# Tuning a nanobody against an Actinomyces DUF3168 protein

The target, a DUF3168 domain-containing protein from Actinomyces sp., possibly one domain of it: MNAITQTRKLVQSRLREAELRAVDYEPDRLSTPQVVIGAGSPYLQQGETFSTDTLNLRLVCIAQNGPDYQVQRDIDEMIIKVTDVLAGIPQVQTYQVNAPMTLVAENFTAPAVEITTTITIERT

The starting nanobody: QVQLVESGGALVQPGGSLRLSCAASGFTFPIGQVRWYRQAPGKEREWVAGMYYDMPFKSYEDSVKGRFTISRDDARNTVYLQMNSLKPEDTAVYYCNVEAGRDYWGQGTQVTVSS

Predicted structure:
């Protein structure tokens, strides 16, 4: 299993340990809340040393629909949970929380927030 | 070299519609996300809408959801923003943004909503 896949699985596992539903690229549209793990841009960059690279991930955190006040609370709670998870991963260099947004897909609309993160990975 | 060219900005009355286009070429990295931003005079540039290439989502800022639709035509390498039910508050320069290894920006197109 390559270093990119290992890192994505690590992030997914840590989110699941924090009781967040975390999936790779393809959302489970019947399950909210959830975190969809996507590729950042740039996805992979050469790191500071010959033995490391930088992996960028995009976490789309999808909340349950509901009254505005509850959605605001739920989004804030997801932000704290996800950023706490990221802060607990030593390889994570930084993260950024973007403004809350509305996601739209075929027959699916939900409140969401995008969190991007930069992670150091080891070459093997 | 990457080129982004927006077009379609115009003067319209409130309640009107416009379709903005962003013709894109010259990318060497896969596109991750395409976005539209806008900037009103004296204000900061603000995100309006986005479309992910690796996930089946479009995203919208709350004030435009239900009125604006982002879309793309991959055969023409063009991104669109369909703007319906336009309000004076939508008056701004609209910028195309493409995330493909780094961020690329167009020069913008002016949208003015006034009676």
């Amino acid at each position: 299993m390559n270093a990119i896949t290992q890192t994505r699985k690590l992030v997914q596992s840590r989110l699941r340990e924090a009781e967040l539903r975390a999936v790779d690229y393809e959302p489970d549209r019947l399950s909210t809340p959830q975190v969809v793990i996507g590729a950042g841009s740039p996805y992979l960059q050469q790191g500071e040393t010959f033995s490391t690279d930088t992996l960028n991930l995009r976490l789309v955190c999808i909340a349950q629909n509901g009254p505005d006040y509850q959605v605001q609370r739920d989004i804030d709670e997801m932000i704290i949970k996800v950023t706490d998870v990221l802060a607990g991963i030593p390889q994570v260099q930084t993260y950024q929380v973007n403004a809350p947004m509305t996601l739209v897909a075929e027959n699916f609309t939900a409140p969401a927030v995008e969190i991007t993160t930069t992670i150091t990975i080891e070459r093997t | 070299q990457v080129q982004l060219v927006e077009s379609g900005g115009a003067l319209v009355q409130p309640g009107g519609s416009l379709r903005l286009s962003c013709a894109a070429s010259g990318f060497t990295f896969p596109i991750g996300q395409v976005r539209w931003y806008r900037q009103a005079p004296g204000k900061e540039r603000e995100w309006v809408a986005g479309m992910y290439y690796d996930m089946p989502f479009k995203s919208y800022e709350d004030s435009v959801k239900g009125r604006f639709t982002i879309s793309r035509d991959d055969a023409r390498n063009t991104v669109y923003l369909q703007m319906n039910s336009l309000k004076p508050e939508d008056t701004a320069v609209y910028y195309c943004n493409v995330e493909a290894g780094r961020d690329y920006w167009g020069q913008g197109t002016q949208v003015t909503v006034s009676s």

The site is a set of target strands and neighbouring loops. In the middle, the nanobody's CDR2 loop lays Y52, M55 and F57 over a hydrophobic patch that includes target V36, V60 and L103. On one side, the backbones of binder K58 and Y60 hydrogen-bond with target V104 and T102. On the other, CDR3 meets target S41, and its E99 forms a salt bridge with target R58.

All structures and binding changes here come from a model's prediction of each interface, not from measurement. Numbering is sequential along each chain and follows no antibody scheme. Each mutant is built on and compared with the reference, the best design so far.

## CDR2 and the central patch

What happens when the nanobody takes D54Y and P56G?

Result: The mutant ranks far worse. In the reference, D54 hydrogen-bonds to the backbone of target A39, and P56 rests against target P27. Tyrosine may not fit aspartate's place, and glycine may loosen the loop, but the model cannot place this mutant reliably.

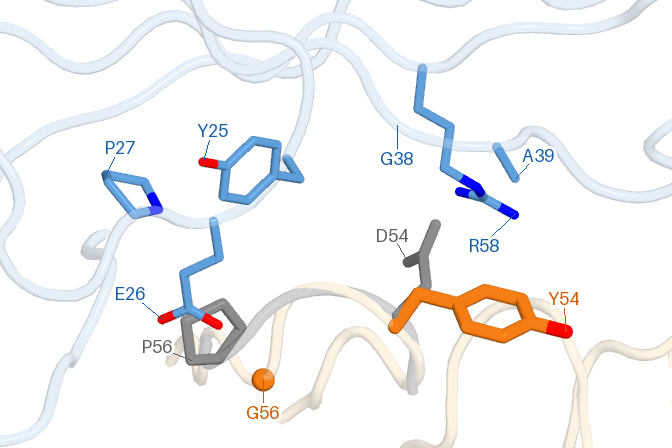
D54Y and P56G near target Y25, P27 and A39, with old side chains gray, new ones orange and target residues blue. Dashes in these pictures mark polar contacts in a single prediction; the text follows the consensus of the predictions, so the two can differ.

How do Y52D and P56H fare?

Result: They are predicted to be very damaging. Y52 normally lies against target R58 and V60 and hydrogen-bonds to target E114. No dependable complex emerges, perhaps because aspartate removes the ring and brings a negative charge near E114, though losing the proline could also matter.

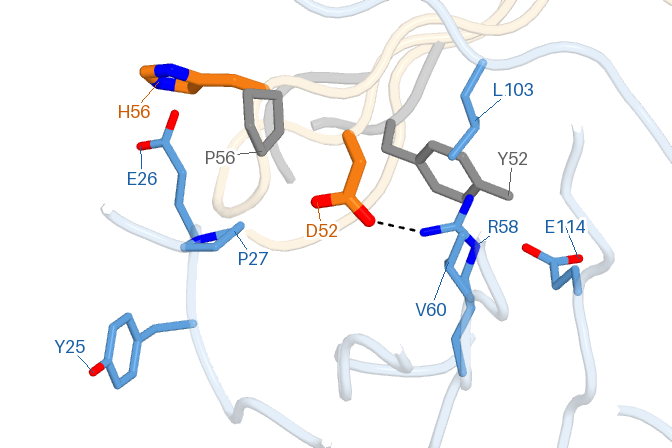
Y52D and P56H with target P27, R58, V60 and E114.

What about Y52R, paired with R102L in CDR3?

Result: This ranks far worse, with no settled binding position. Arginine could pair with target E114, but might also repel target R58. Binder R102 has no lasting contact to lose, which casts suspicion on position 52.

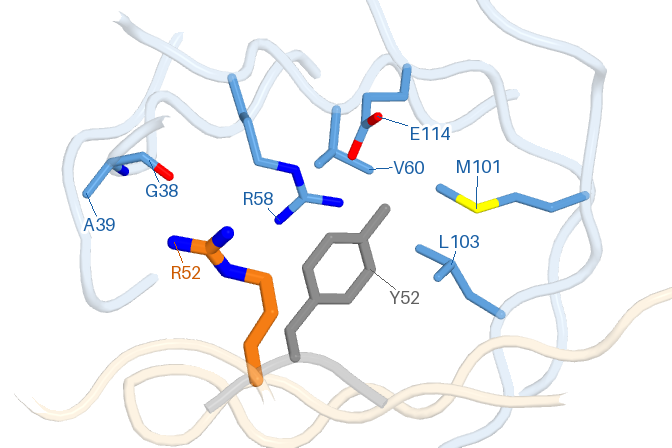
Y52R among target R58, V60 and E114.

What do Y52F and the CDR1 mutation G32P do?

Result: The predicted damage is large, and the docking becomes uncertain. Phenylalanine keeps the ring but lacks the hydroxyl that bonds to target E114. G32 only grazes target R58, yet proline could reshape CDR1, so the hydroxyl cannot take all the blame.

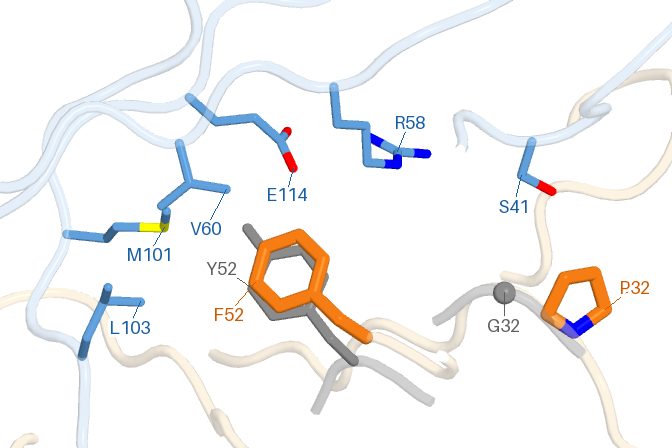
Y52F and G32P beside target S41, R58 and E114.

How does CDR2 respond to F57M and K58T?

Result: The pair is predicted to be advantageous, and this mutant becomes the reference. F57 spans target P27, V36, V60, I62 and L103, while the slimmer M57 concentrates on V60 and L103. T58 keeps the backbone bond to target V104.

Elsewhere, binder Y53 gains a bond to the backbone of target G40, and D54 settles against target A39, while M55 leaves target V36 and G101 loses its bond to target S41. Methionine's flexibility or threonine's liking for strands may help, but their effects cannot be separated.

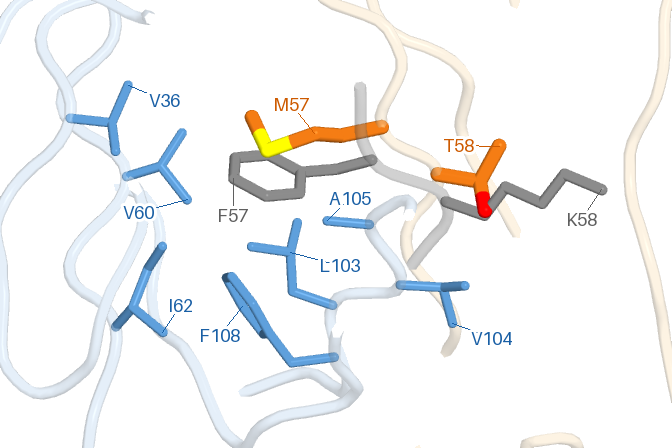
F57M and K58T against target V36, V60, L103 and V104.

With M57 and T58 in place, what follows from D54S and D103N?

Result: The design ranks far worse. S54 loses aspartate's hold on target A39, and the bond from binder Y53 to target G40 disappears. Binder position 103 makes no steady contact either way, so the shorter, uncharged serine is the likelier cause.

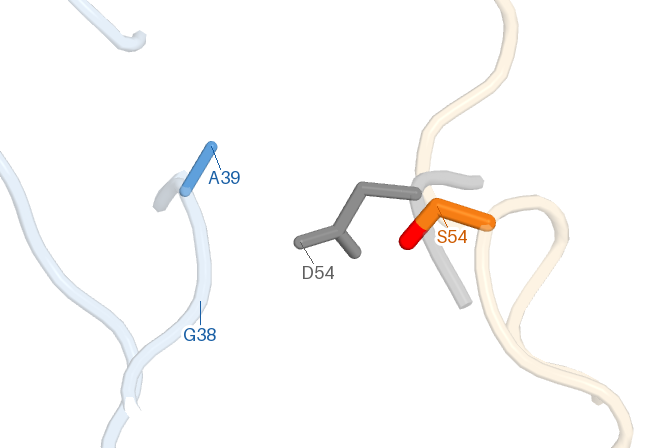
D54S next to target G38 and A39.

## Around target R58 and the edges of the site

What is the effect of R35W with E99S?

Result: It is predicted to be strongly damaging. Tryptophan replaces a positive charge near target R58 and packs against that residue. S99 keeps a backbone bond to target S41 but gives up the salt bridge, which may outweigh any relief from repulsion. CDR2 shifts too, with Y52 leaving target V60.

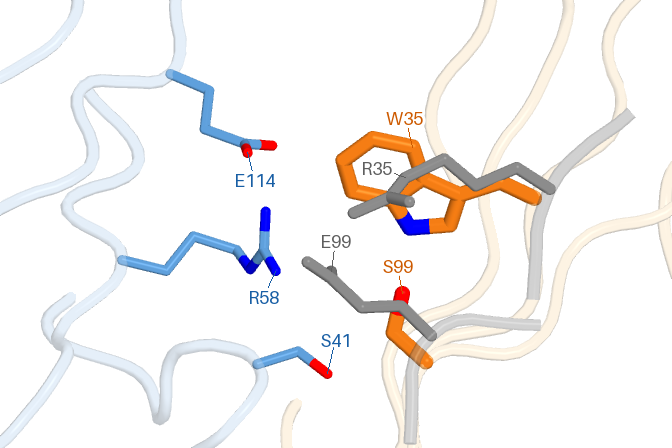
R35W and E99S around target S41, R58 and E114.

How do P56I and G101F compare with the reference?

Result: They rank far worse, and the model finds no convincing arrangement. P56 only brushes the target around Y25 and V104, as G101 does at target P42. Such light contacts explain little, but proline and glycine may be shaping their loops.

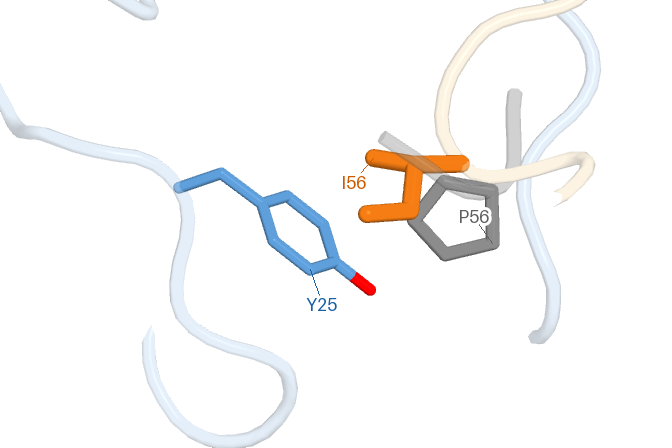
P56I near target Y25, overlaid on the reference pose.

What if the end of CDR2 takes T58P and S59G?

Result: Severe damage is predicted, with no reliable pose. Proline has no backbone NH and fits poorly in strands, so it probably disrupts the pairing with target V104. Glycine also removes the serine side chain that meets target M101.

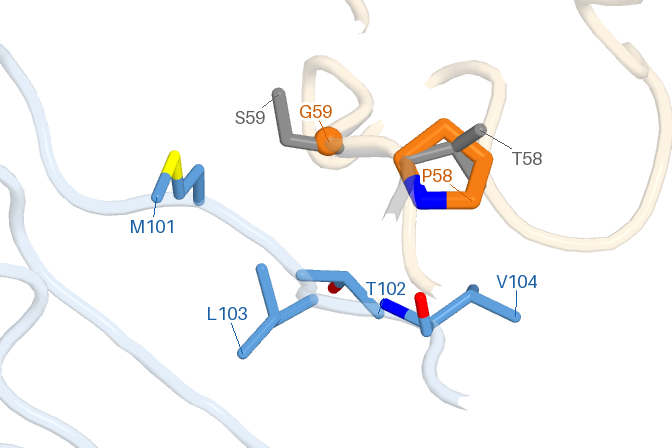
T58P and S59G along target M101 to V104, overlaid on the reference pose.

Where do Y52K and E99V land?

Result: The mutant ranks far worse, and its placement is unresolved. Both original residues engage target R58, one with a ring and one with a negative charge. Lysine and valine supply neither, plausibly leaving that arginine in overly positive surroundings.

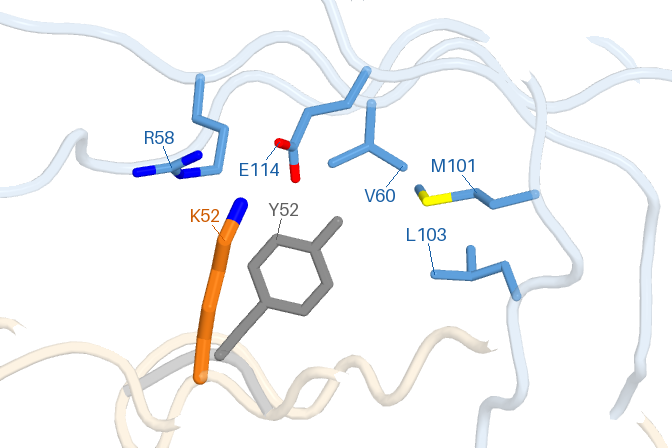
Y52K near target R58, V60 and E114, overlaid on the reference pose.

And Q33I together with E99Y?

Result: These are predicted to be highly damaging. Binder Q33 leans on target R58 while E99 balances its charge, and the more hydrophobic replacements may suit this polar spot poorly. The modelled complex is too uncertain to show their contacts.

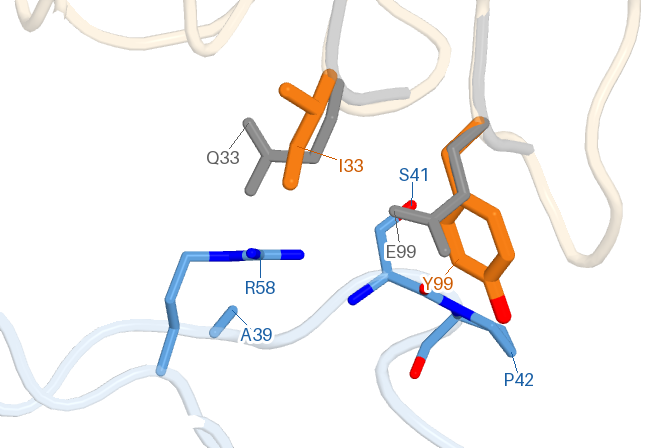
Q33I and E99Y near target S41 and R58, overlaid on the reference pose.

What comes of combining R35K with D54Y?

Result: The combination ranks far worse. K35 still puts a positive charge near target R58. Y54 lies against target Y25 but loses the bond to target A39, and binder Y53 loses its bond to target G40. Aromatic packing seems a poor substitute for these backbone contacts.

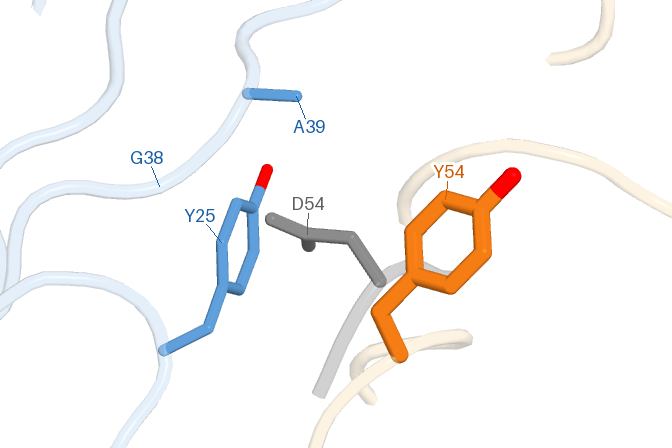
D54Y beside target Y25, G38 and A39.

## CDR1

What do F29S and G32A change?

Result: This mutant ranks better, and both mutations join the reference. Position 29 has no steady target contact before or after, and A32 only skims target S41 and R58, where glycine skimmed S41. Binder G101 regains its bond to S41, while Y53 loses its bond to target G40 and D54 its packing on target A39. The contacts offer no clear explanation, so the benefit may come through loop shape.

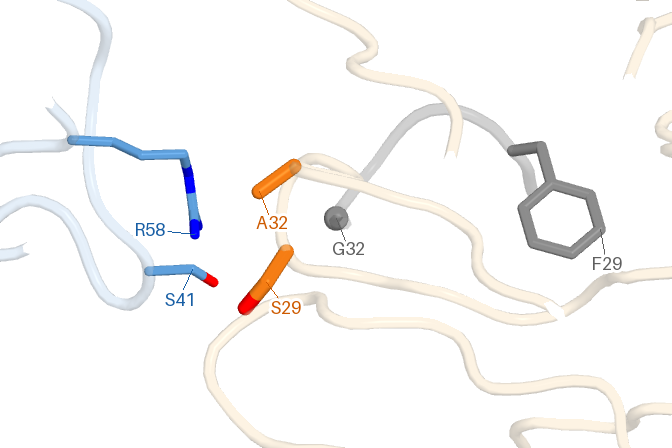
F29S and G32A with target S41 and R58.

## The hydrophobic patch and the paired strand

Building on S29 and A32, how do M57L and S59A perform?

Result: They are predicted to be very damaging. In this reference, M57 reaches target P27, V36, V60 and L103. Leucine keeps L103 but trades the others for target L30 and A105, while A59 still meets target M101. The branched leucine may fit the patch's centre less well.

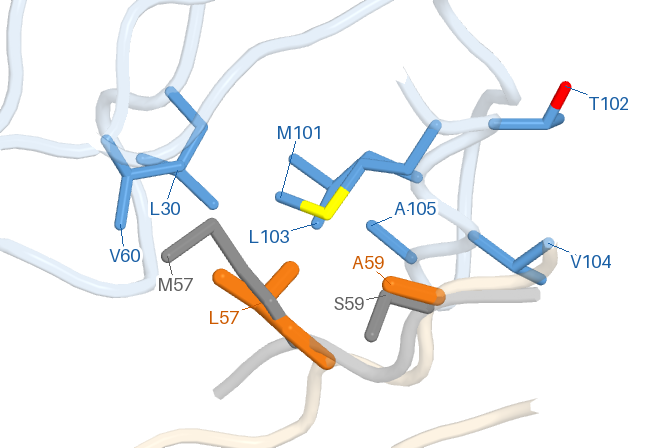
M57L and S59A among target L30, V60, M101, L103 and A105.

How does R35K fare alongside T58W?

Result: The mutant ranks far worse. K35 no longer sits steadily near target R58, and W58 keeps the backbone bond while adding packing on target V104 and A105. These apparently helpful changes do not explain the drop.

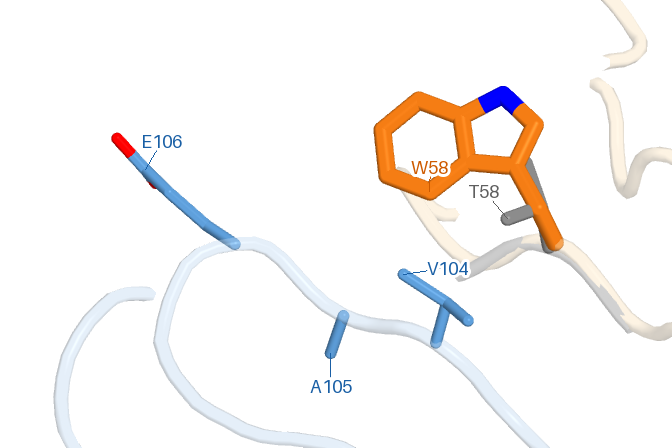
T58W beside target V104, A105 and E106.

What happens with S29D and M55F?

Result: The design ranks worse. Position 29 still makes no stable contact. F55 retains target Y25, V36 and G38 but exchanges V60 for D24, suggesting that a rigid ring cannot follow methionine into the hydrophobic patch.

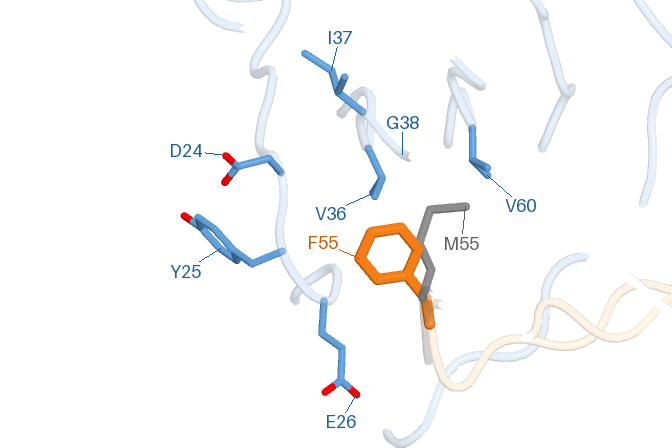
M55F among target D24, Y25, V36, G38 and V60.

## CDR3 and the loop at target S41

What do T58I and G101A bring?

Result: The prediction is substantial damage. I58 preserves the backbone bond to target V104. A101 loses the bond to target S41, which passes to binder A100, so the added methyl group may rearrange CDR3.

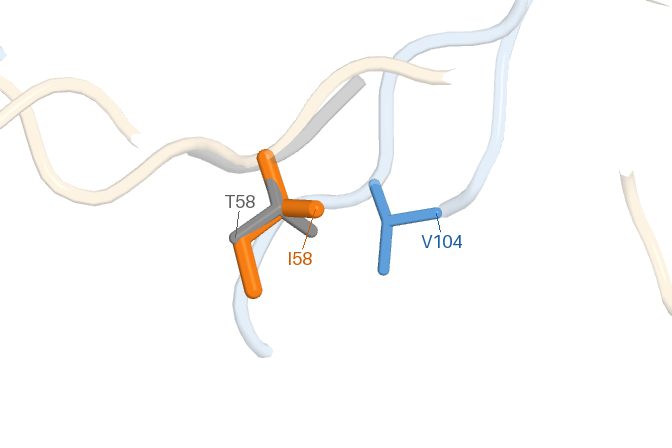
T58I next to target V104.

How does the nanobody take A32D with G101R?

Result: It ranks far worse and has no well-defined pose. Both original residues are small and lie near target S41, where G101 bonds through its backbone. Larger, charged side chains may crowd this corner.

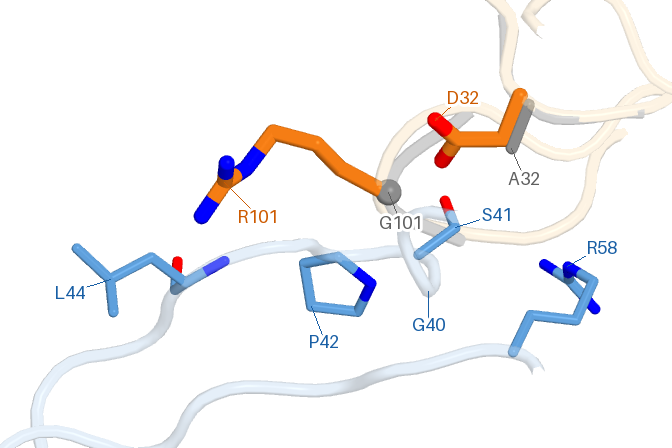
A32D and G101R near target S41, P42 and R58, overlaid on the reference pose.

## What this target wants

The best design carries F29S, G32A, F57M and K58T. It ranks far better than the start, and its interface is predicted with confidence.

Its sequence: QVQLVESGGALVQPGGSLRLSCAASGFTSPIAQVRWYRQAPGKEREWVAGMYYDMPMTSYEDSVKGRFTISRDDARNTVYLQMNSLKPEDTAVYYCNVEAGRDYWGQGTQVTVSS

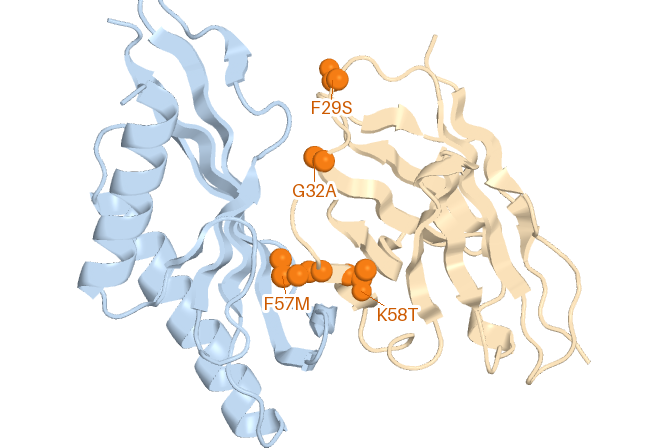
The final complex, with the target pale blue, the binder pale orange and side chains that differ from the start as orange spheres.

Every mutant changes two positions, so lessons about single residues are inferences. At the centre, the predictions favor flexible hydrophobic side chains, binder M55 and M57, over target V36 and V60. Around them they favor specific polar partners: Y52 for target E114, D54 for the backbone of target A39, and E99 for target R58.

Along target M101 to V104, they favor backbone pairing through binder T58 and Y60, supported by W47, S59, D62 and K65. Near target S41, they favor small residues, binder A32 and G101.

The changes to avoid, on these predictions, are replacing the polar partners or P56, putting proline in the paired strand, enlarging G101, and adding hydrophobic packing at the rim at the expense of target V60.